Designing a nanobody against a CopC domain protein

How can a binder grip a surface rich in charges and glycine, with few greasy side chains to hold? That is the problem posed by this site on a CopC domain-containing protein from an Actinomycetes bacterium. All structures and binding effects here are a prediction model's estimates, and none is measured.

The target, possibly one domain of the full protein: MVNKKVLTAALVVLLSLGGLPAQSHSQLVDASPRPNTTLTTSPRQVLLTFNEELIDLGGKSNVITVTNARNQRVAVGQTVVASNQLSASFSRNLAVGRYTVWWRAVSADGHPISGKYRFSITKRR

The starting nanobody: QVQLVESGGGLVQAGGSLRLSCAASGANSNLYLWTWFRQAPGKEREFVAAVNLKEDTITYLPSVKGRFTISRDNAKNTVYLQMSSLKPEDTAVYYCGGNNNYDEDYPVNVRYWGQGTQVTVSS

Structure prediction before any mutation:
């Protein structure tokens, strides 16, 4: 009954518990903008790097979405898969505020993983 | 309940060819996503090829691109993997996978798996 969401939820729980040994699991290993960073300029894209190759099954197999502090979607371009990286470009400059990046990726073994992180934009002083 | 059955595996010399088949049956077995994966002894399962019929896309593992071709026979509800220029490194159990439930609001994933067919490439 609850199995429709179990894989995604399990991965989120593992990440929130402060990381298990990275053995045999696909993981996000780098992100731009970086988690919990505060920028003074609008980023041009989200770029996520994983420890394994990703596969493109079409459609929404690999997705980056961004929401603002009011949980409204921020316009991003189509998610591009290249080797072990996902990217999506921002259509417009982002306003000052907090943003949440939500992501889903399918690793080379067909296993889906997902996660989220935040960054902020502030005025230059 | 969808069932996927692979066939066509076997022993072949390096440089040879094989055609694998994956037949889908059971209720709701009209798949929009057809995939091939493989698993060699002591290695993790890896993606080989996929066709997504709703998006008209075909994707290959870079190391097999140009040597392997995925194709479909709609009348037989069957997908094929034509493998050419086979190398010992292609030795593995090949698994068919698929999904029948296309929803533009849901992630694309593999929902059903076959039992696998052995391919052995001798030098």
């Amino acid at each position: 009954m609850v199995n429709k969401k179990v894989l995604t939820a399990a991965l989120v729980v593992l990440l929130s518990l402060g990381g298990l040994p990275a053995q045999s699991h696909s993981q996000l290993v780098d992100a731009s903008p970086r988690p919990n960073t505060t920028l003074t300029t609008s980023p041009r894209q989200v770029l996520l790097t994983f420890n394994e190759e990703l596969i493109d099954l079409g459609g929404k197999s690999n997705v980056i979405t961004v929401t603002n502090a009011r949980n409204q979607r921020v316009a991003v371009g189509q998610t591009v898969v290249a080797s072990n990286q996902l990217s999506a470009s921002f259509s417009r400059n982002l306003a000052v505020g907090r943003y949440t990046v939500w992501w889903r990726a399918v690793s080379a073994d067909g296993h889906p993983i997902s996660g989220k992180y935040r960054f902020s934009i502030t005025k230059r002083r | 309940q969808v069932q996927l059955v692979e066939s066509g595996g076997g022993l072949v010399q390096a440089g040879g060819s094989l055609r694998l088949s994956c037949a889908a049956s059971g209720a709701n077995s009209n798949l929009y996503l057809w995939t091939w994966f493989r698993q060699a002894p002591g290695k993790e399962r890896e993606f080989v090829a996929a066709v997504n019929l709703k998006e008209d896309t075909i994707t290959y593992l870079p190391s097999v691109k140009g040597r392997f071709t995925i194709s479909r026979d709609n009348a037989k509800n069957t997908v094929y993997l034509q493998m050419s220029s086979l190398k010992p490194e292609d030795t593995a159990v090949y698994y068919c996978g698929g999904n029948n439930n296309y929803d533009e609001d849901y992630p694309v994933n593999v929902r059903y798996w076959g039992q696998g067919t052995q391919v052995t490439v001798s030098s």

Numbering runs sequentially along each chain, without an antibody scheme. The nanobody's framework meets target Ile55 and Ala108 to Gly110, while its three binding loops, CDR1 to CDR3, gather around the target loop from Asp56 to Ser61 and the nearby Arg104. Every mutation is in the binder, and each round is compared with the current lead, initially the starting design.

1. What does Glu104Asp do in CDR3? Predicted affinity decreases. Glu104 makes a hydrogen bond involving backbone with target Lys60. Aspartate keeps the charge on a shorter arm, but the variant cannot be placed reliably, so the fate of that bond is unknown.

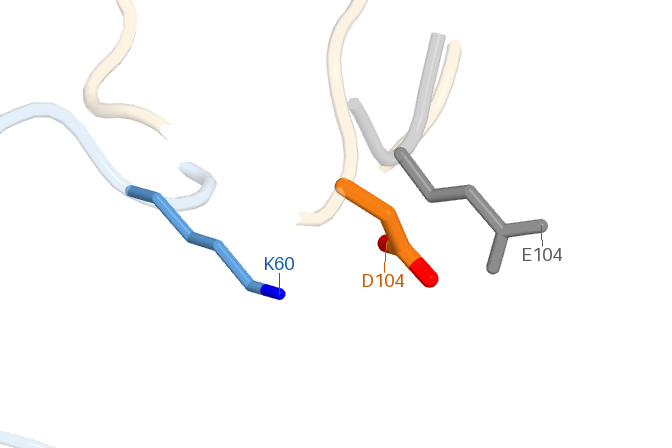
Glu104Asp beside target Lys60, with the old side chain gray, the new one orange and the target blue. Here and below, any dashes link polar atoms that lie close in one sampled model; the text counts only contacts that most of the models share.

2. How does Ala50Ile fare in CDR2? It ranks lower. Ala50 only grazes target Leu57, and the isoleucine variant has no dependable binding geometry. There may be too little room for a branched side chain.

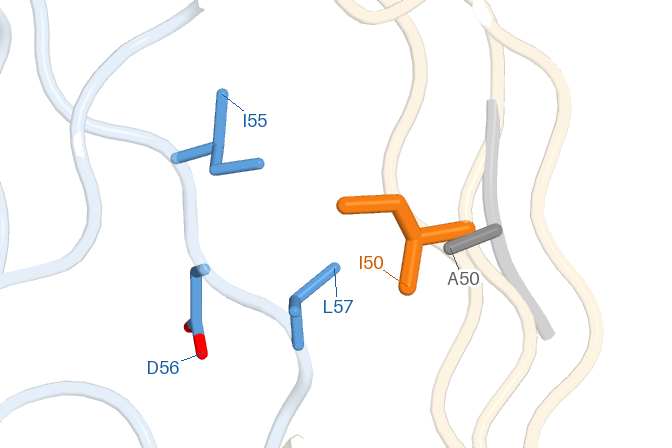
Ala50Ile, overlaid on the earlier pose, with target Ile55, Asp56 and Leu57.

3. What follows from Thr59Ile + Tyr106Leu + Val108Gly? The trio comes out behind in the prediction. In CDR2, Thr59 hydrogen-bonds to the backbone of target Asp56. In CDR3, Tyr106 brushes target Lys60, and Val108 rests against Leu57, Lys60 and Ser61. Losing a hydroxyl or the valine's packing could hurt, but the new arrangement is uncertain and no single cause can be identified.

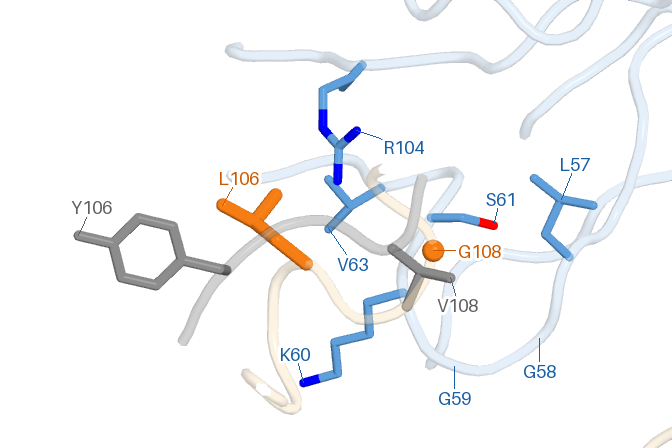
Val108Gly and Tyr106Leu with target Leu57 to Ser61, Val63 and Arg104.

4. What about Thr59Arg + Asn109Trp + Val110Trp? This combination underperforms in silico, with no clear docking. In CDR3, Asn109 and Val110 lie lightly against target Leu57, the former also reaching Arg104. Two tryptophans may crowd this spot, though replacing the hydrogen-bonding Thr59 could matter as much.

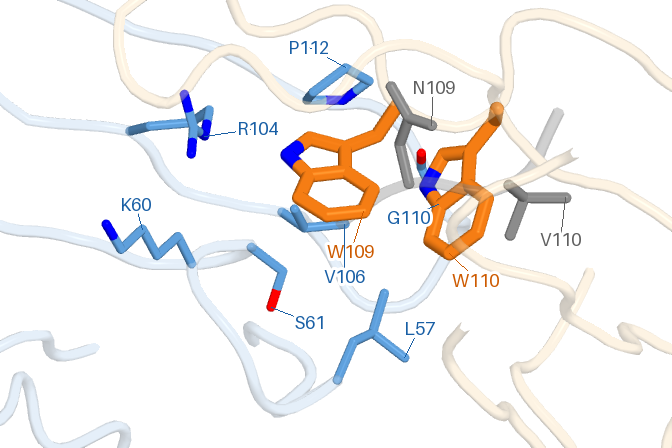
Asn109Trp and Val110Trp near target Leu57, Arg104 and Pro112.

5. Where does Asn52Ile + Glu104Tyr + Pro107Tyr land? It ranks lower. Asn52 in CDR2 hydrogen-bonds to the backbone of target Leu57, Glu104 bonds to target Lys60, and Pro107 in CDR3 leans on target Arg104. With all three altered and no trustworthy complex, their effects cannot be separated.

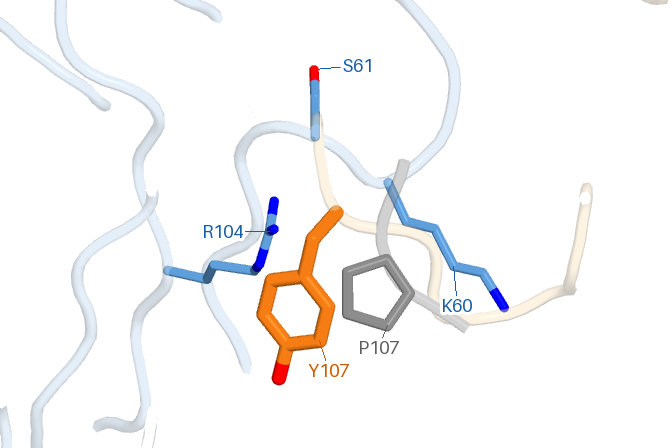
Pro107Tyr, overlaid on the earlier pose, with target Lys60, Ser61 and Arg104.

6. What happens with Asn52Thr alone? The variant is predicted to bind more weakly, and its placement is unresolved. Threonine is still polar, but its short side chain may not reach the target Leu57 backbone as the asparagine amide does.

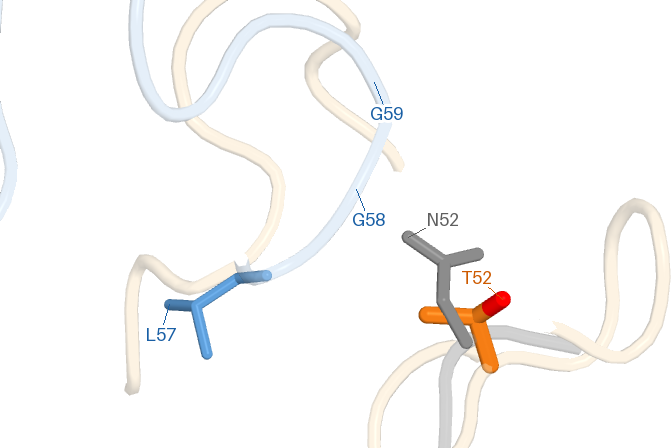
Asn52Thr, overlaid on the earlier pose, with target Leu57 to Gly59.

7. And Pro107Tyr alone? Predicted affinity increases, making this the current lead. Proline packs against target Arg104, whereas tyrosine covers both Arg104 and Val63. A broad aromatic ring plausibly suits the flat end of an arginine and the greasy valine beside it. The loss in round 5 therefore probably comes from the accompanying mutations.

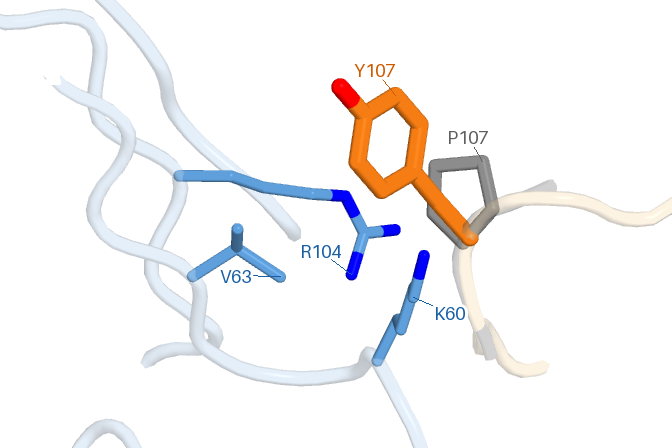
Pro107Tyr with target Lys60, Val63 and Arg104.

8. How does Leu33Pro + Thr35Leu + Tyr106Phe compare? It comes out far behind in the prediction, without a credible pose. In CDR1, Leu33 packs against target Leu57 and Thr35 skims it, while Tyr106 has little contact with target Lys60. Proline might remove the leucine pairing and distort the loop, but it is not tested separately.

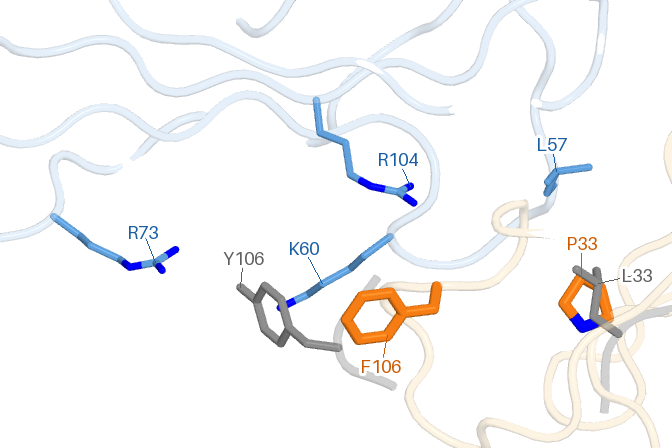
Tyr106Phe and Leu33Pro, overlaid on the earlier pose, with target Leu57, Lys60, Arg73 and Arg104.

9. What is the effect of Val108Gln? It underperforms in silico. In the current lead, Val108 nestles among target Leu57, Gly59, Lys60 and Ser61, with backbone hydrogen bonds to Lys60 and Arg104. The glutamine's position is uncertain, but a longer, polar chain probably fits this niche less well than compact valine.

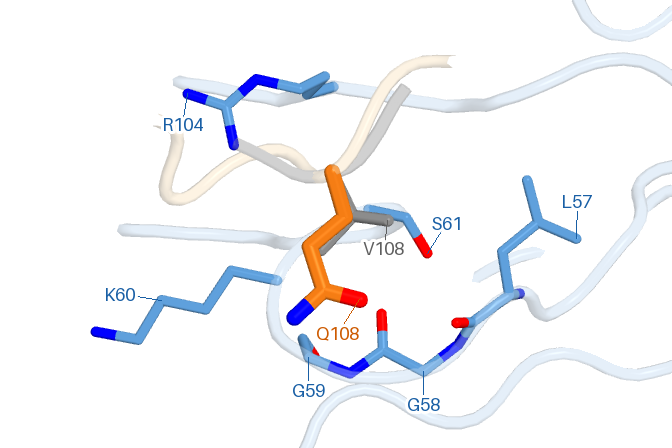
Val108Gln with target Leu57 to Ser61 and Arg104.

10. What does Asn52Asp bring? Predicted affinity decreases sharply, and no reliable complex emerges. Aspartate matches asparagine in size but lacks its hydrogen-bond donor. If Asn52 donates to the backbone carbonyl of target Leu57, the mutation turns an attraction into a repulsion.

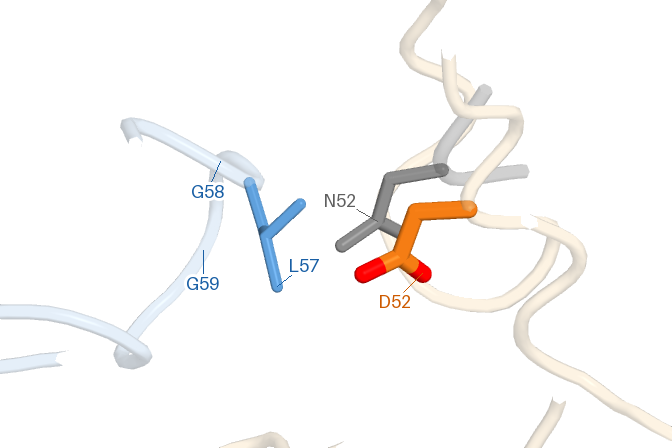
Asn52Asp beside target Leu57 to Gly59.

11. How does Thr57Glu + Thr59Tyr + Tyr106Leu perform? It ranks far lower. Thr57 in CDR2 and Tyr106 make only glancing contact with target Gly58 and Lys60, respectively, while Thr59 bonds to the target Asp56 backbone. The new contacts cannot be read. Every replacement of Thr59 so far accompanies a loss, though always alongside other mutations.

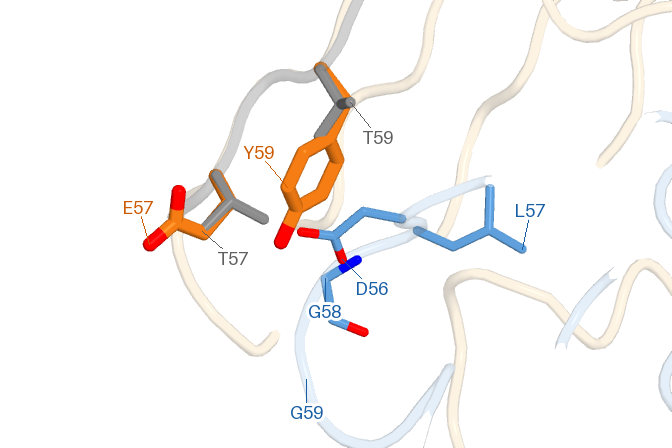
Thr59Tyr and Thr57Glu, overlaid on the earlier pose, with target Asp56 to Gly59.

12. What comes of Tyr107Lys? The variant is predicted to bind more weakly and has no settled orientation. Lysine gives up the ring that covers target Val63 and Arg104. It would also bring positive charge near target Arg104 and Lys60, a likely further cost.

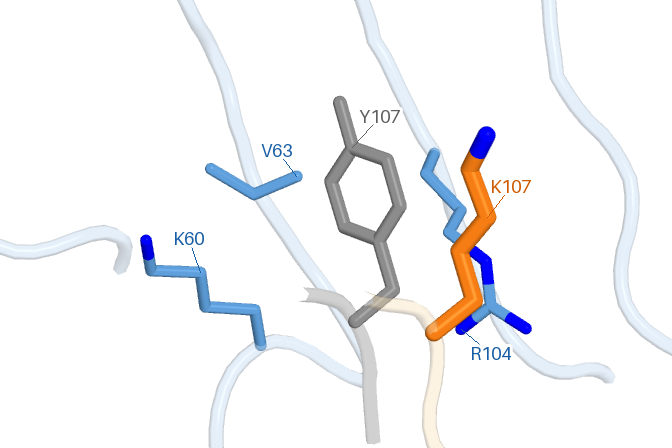
Tyr107Lys with target Lys60, Val63 and Arg104.

13. Where does Asn52Leu rank? Far lower, with its docking left in doubt. Leucine is roughly asparagine's shape, but its side chain cannot hydrogen-bond to the target Leu57 backbone. Together with threonine and aspartate, it suggests that this position needs both the reach and the donor of an amide.

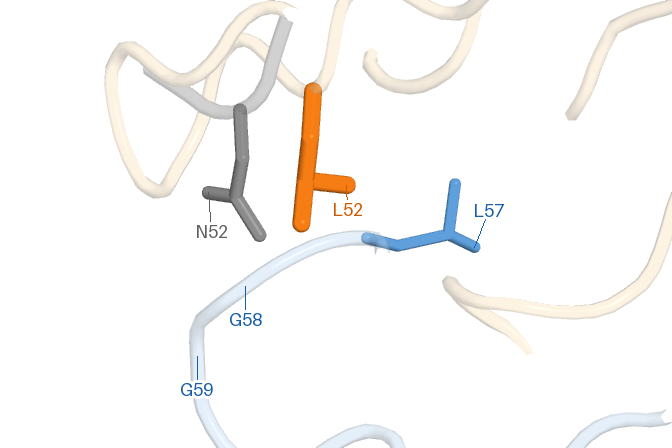
Asn52Leu beside target Leu57 to Gly59.

14. What does Asn101Asp do in CDR3? Predicted affinity is about unchanged, and the current lead stays. Neither side chain makes lasting contact with the target, which may explain why the added charge matters so little.

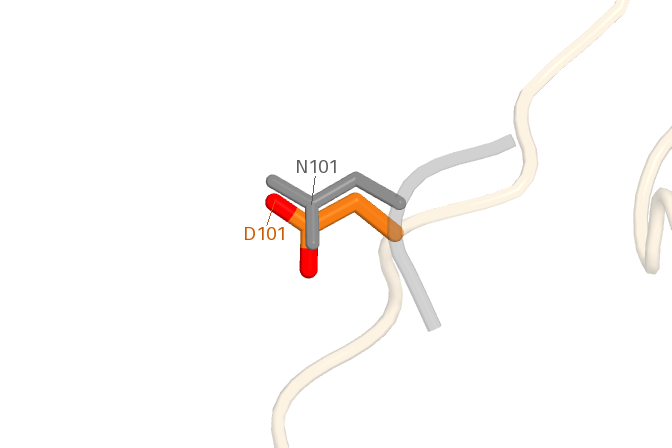
Asn101Asp, with no target residue near enough to draw.

15. How does Val110Ile fare? It outperforms the current lead in silico and replaces it. Valine only brushes target Leu57, while isoleucine, one carbon larger, packs against it. This hydrophobic contact apparently outweighs the loss of the backbone hydrogen bond between binder Val108 and target Lys60.

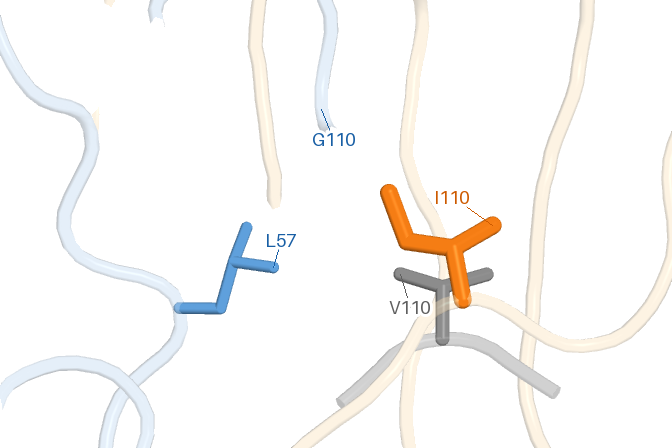
Val110Ile with target Leu57 and Gly110.

16. What follows from Glu55Ala + Asn99Asp + Glu104Asp? The set comes out ahead in the prediction and becomes the current lead. Ala55 in CDR2 rests on target Gly58, as Glu55 does just before the change. Position 99 in CDR3 stays clear of the target, and position 104 now only grazes Lys60 with either side chain. Binder Val108 regains its backbone bond to Lys60, which may help, but the contacts single out no mutation. Glu104Asp loses ground alone in round 1, so it is either offset here or behaves differently in this setting.

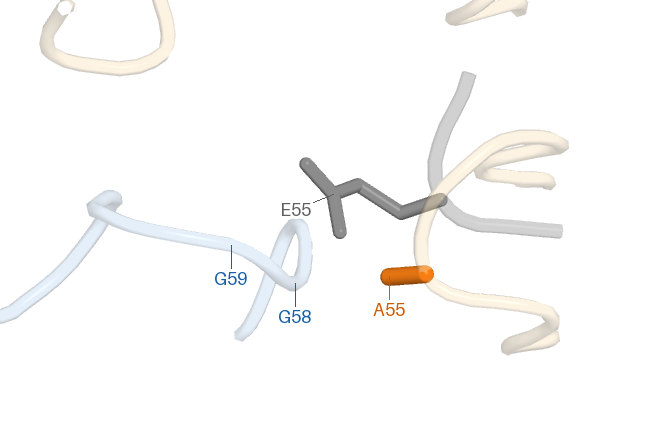
Glu55Ala beside target Gly58 and Gly59.

17. What about Asn109Gln? It ranks about level, so the current lead is kept. Asn109 by now hydrogen-bonds to target Arg104, which the longer glutamine hardly reaches. Meanwhile binder Asp104 gains a backbone hydrogen bond with target Lys60, perhaps balancing the loss.

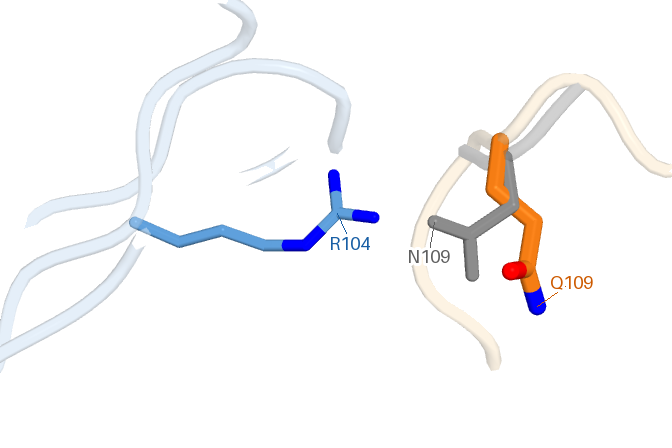
Asn109Gln near target Arg104, with the old binder overlaid on the new pose.

18. What is the result of Asn52Ile + Val108Glu + Asn109Asp? Predicted affinity decreases steeply. Ile52 packs on target Leu57 in place of a hydrogen bond. Glu108 keeps the Gly59 contact and the backbone bond to Arg104, but loses its hold on Leu57, Lys60 and Ser61. Asp109 merely skims target Arg104 and Pro112, and binder Thr59 loses its bond to Asp56. Neither new acid forms a salt bridge with the target's nearby positive charges, and the damage cannot be assigned to one mutation.

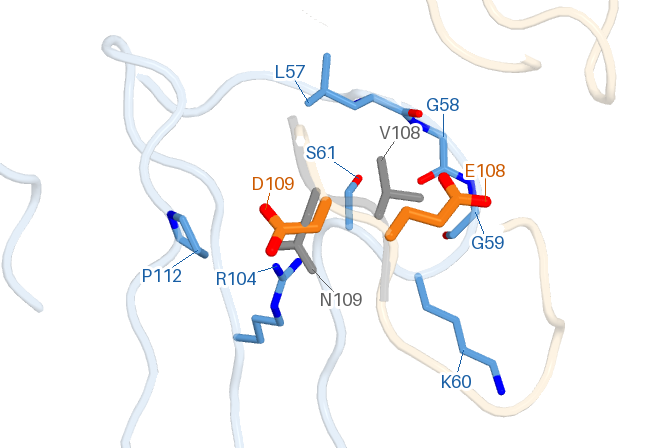
Val108Glu and Asn109Asp with target Leu57 to Ser61, Arg104 and Pro112.

The best design comes from round 16 and carries Glu55Ala + Asn99Asp + Glu104Asp + Pro107Tyr + Val110Ile. It ranks far higher than the starting nanobody, with moderate confidence in its predicted interface.

Its sequence: QVQLVESGGGLVQAGGSLRLSCAASGANSNLYLWTWFRQAPGKEREFVAAVNLKADTITYLPSVKGRFTISRDNAKNTVYLQMSSLKPEDTAVYYCGGDNNYDDDYYVNIRYWGQGTQVTVSS

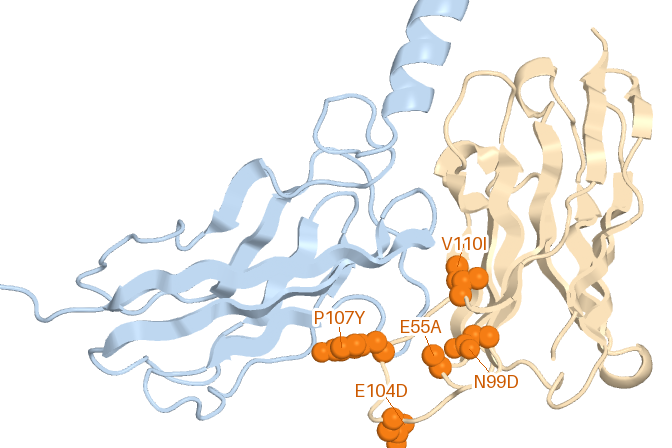
The final complex, with the target pale blue, the binder pale orange and the mutated side chains as orange spheres.

The predictions favor a binder that surrounds target Leu57 with modest hydrophobic side chains, namely Leu33, Val108 and Ile110, and lays an aromatic ring from position 107 across target Lys60, Val63 and Arg104. They also favor small polar partners for the target's exposed backbone: asparagine at binder position 52 and, less certainly, threonine at 59. Framework Phe37, Arg45 and Phe47 hold the patch around target Ile55 and Ala108 to Gly110, although no round tests them.

The changes to avoid, on these predictions, are replacing Asn52, putting lysine at 107, placing a long polar chain at 108 and adding isoleucine's bulk at 50. Close packing and well-placed hydrogen bonds appear to serve this target better than simply matching its charges.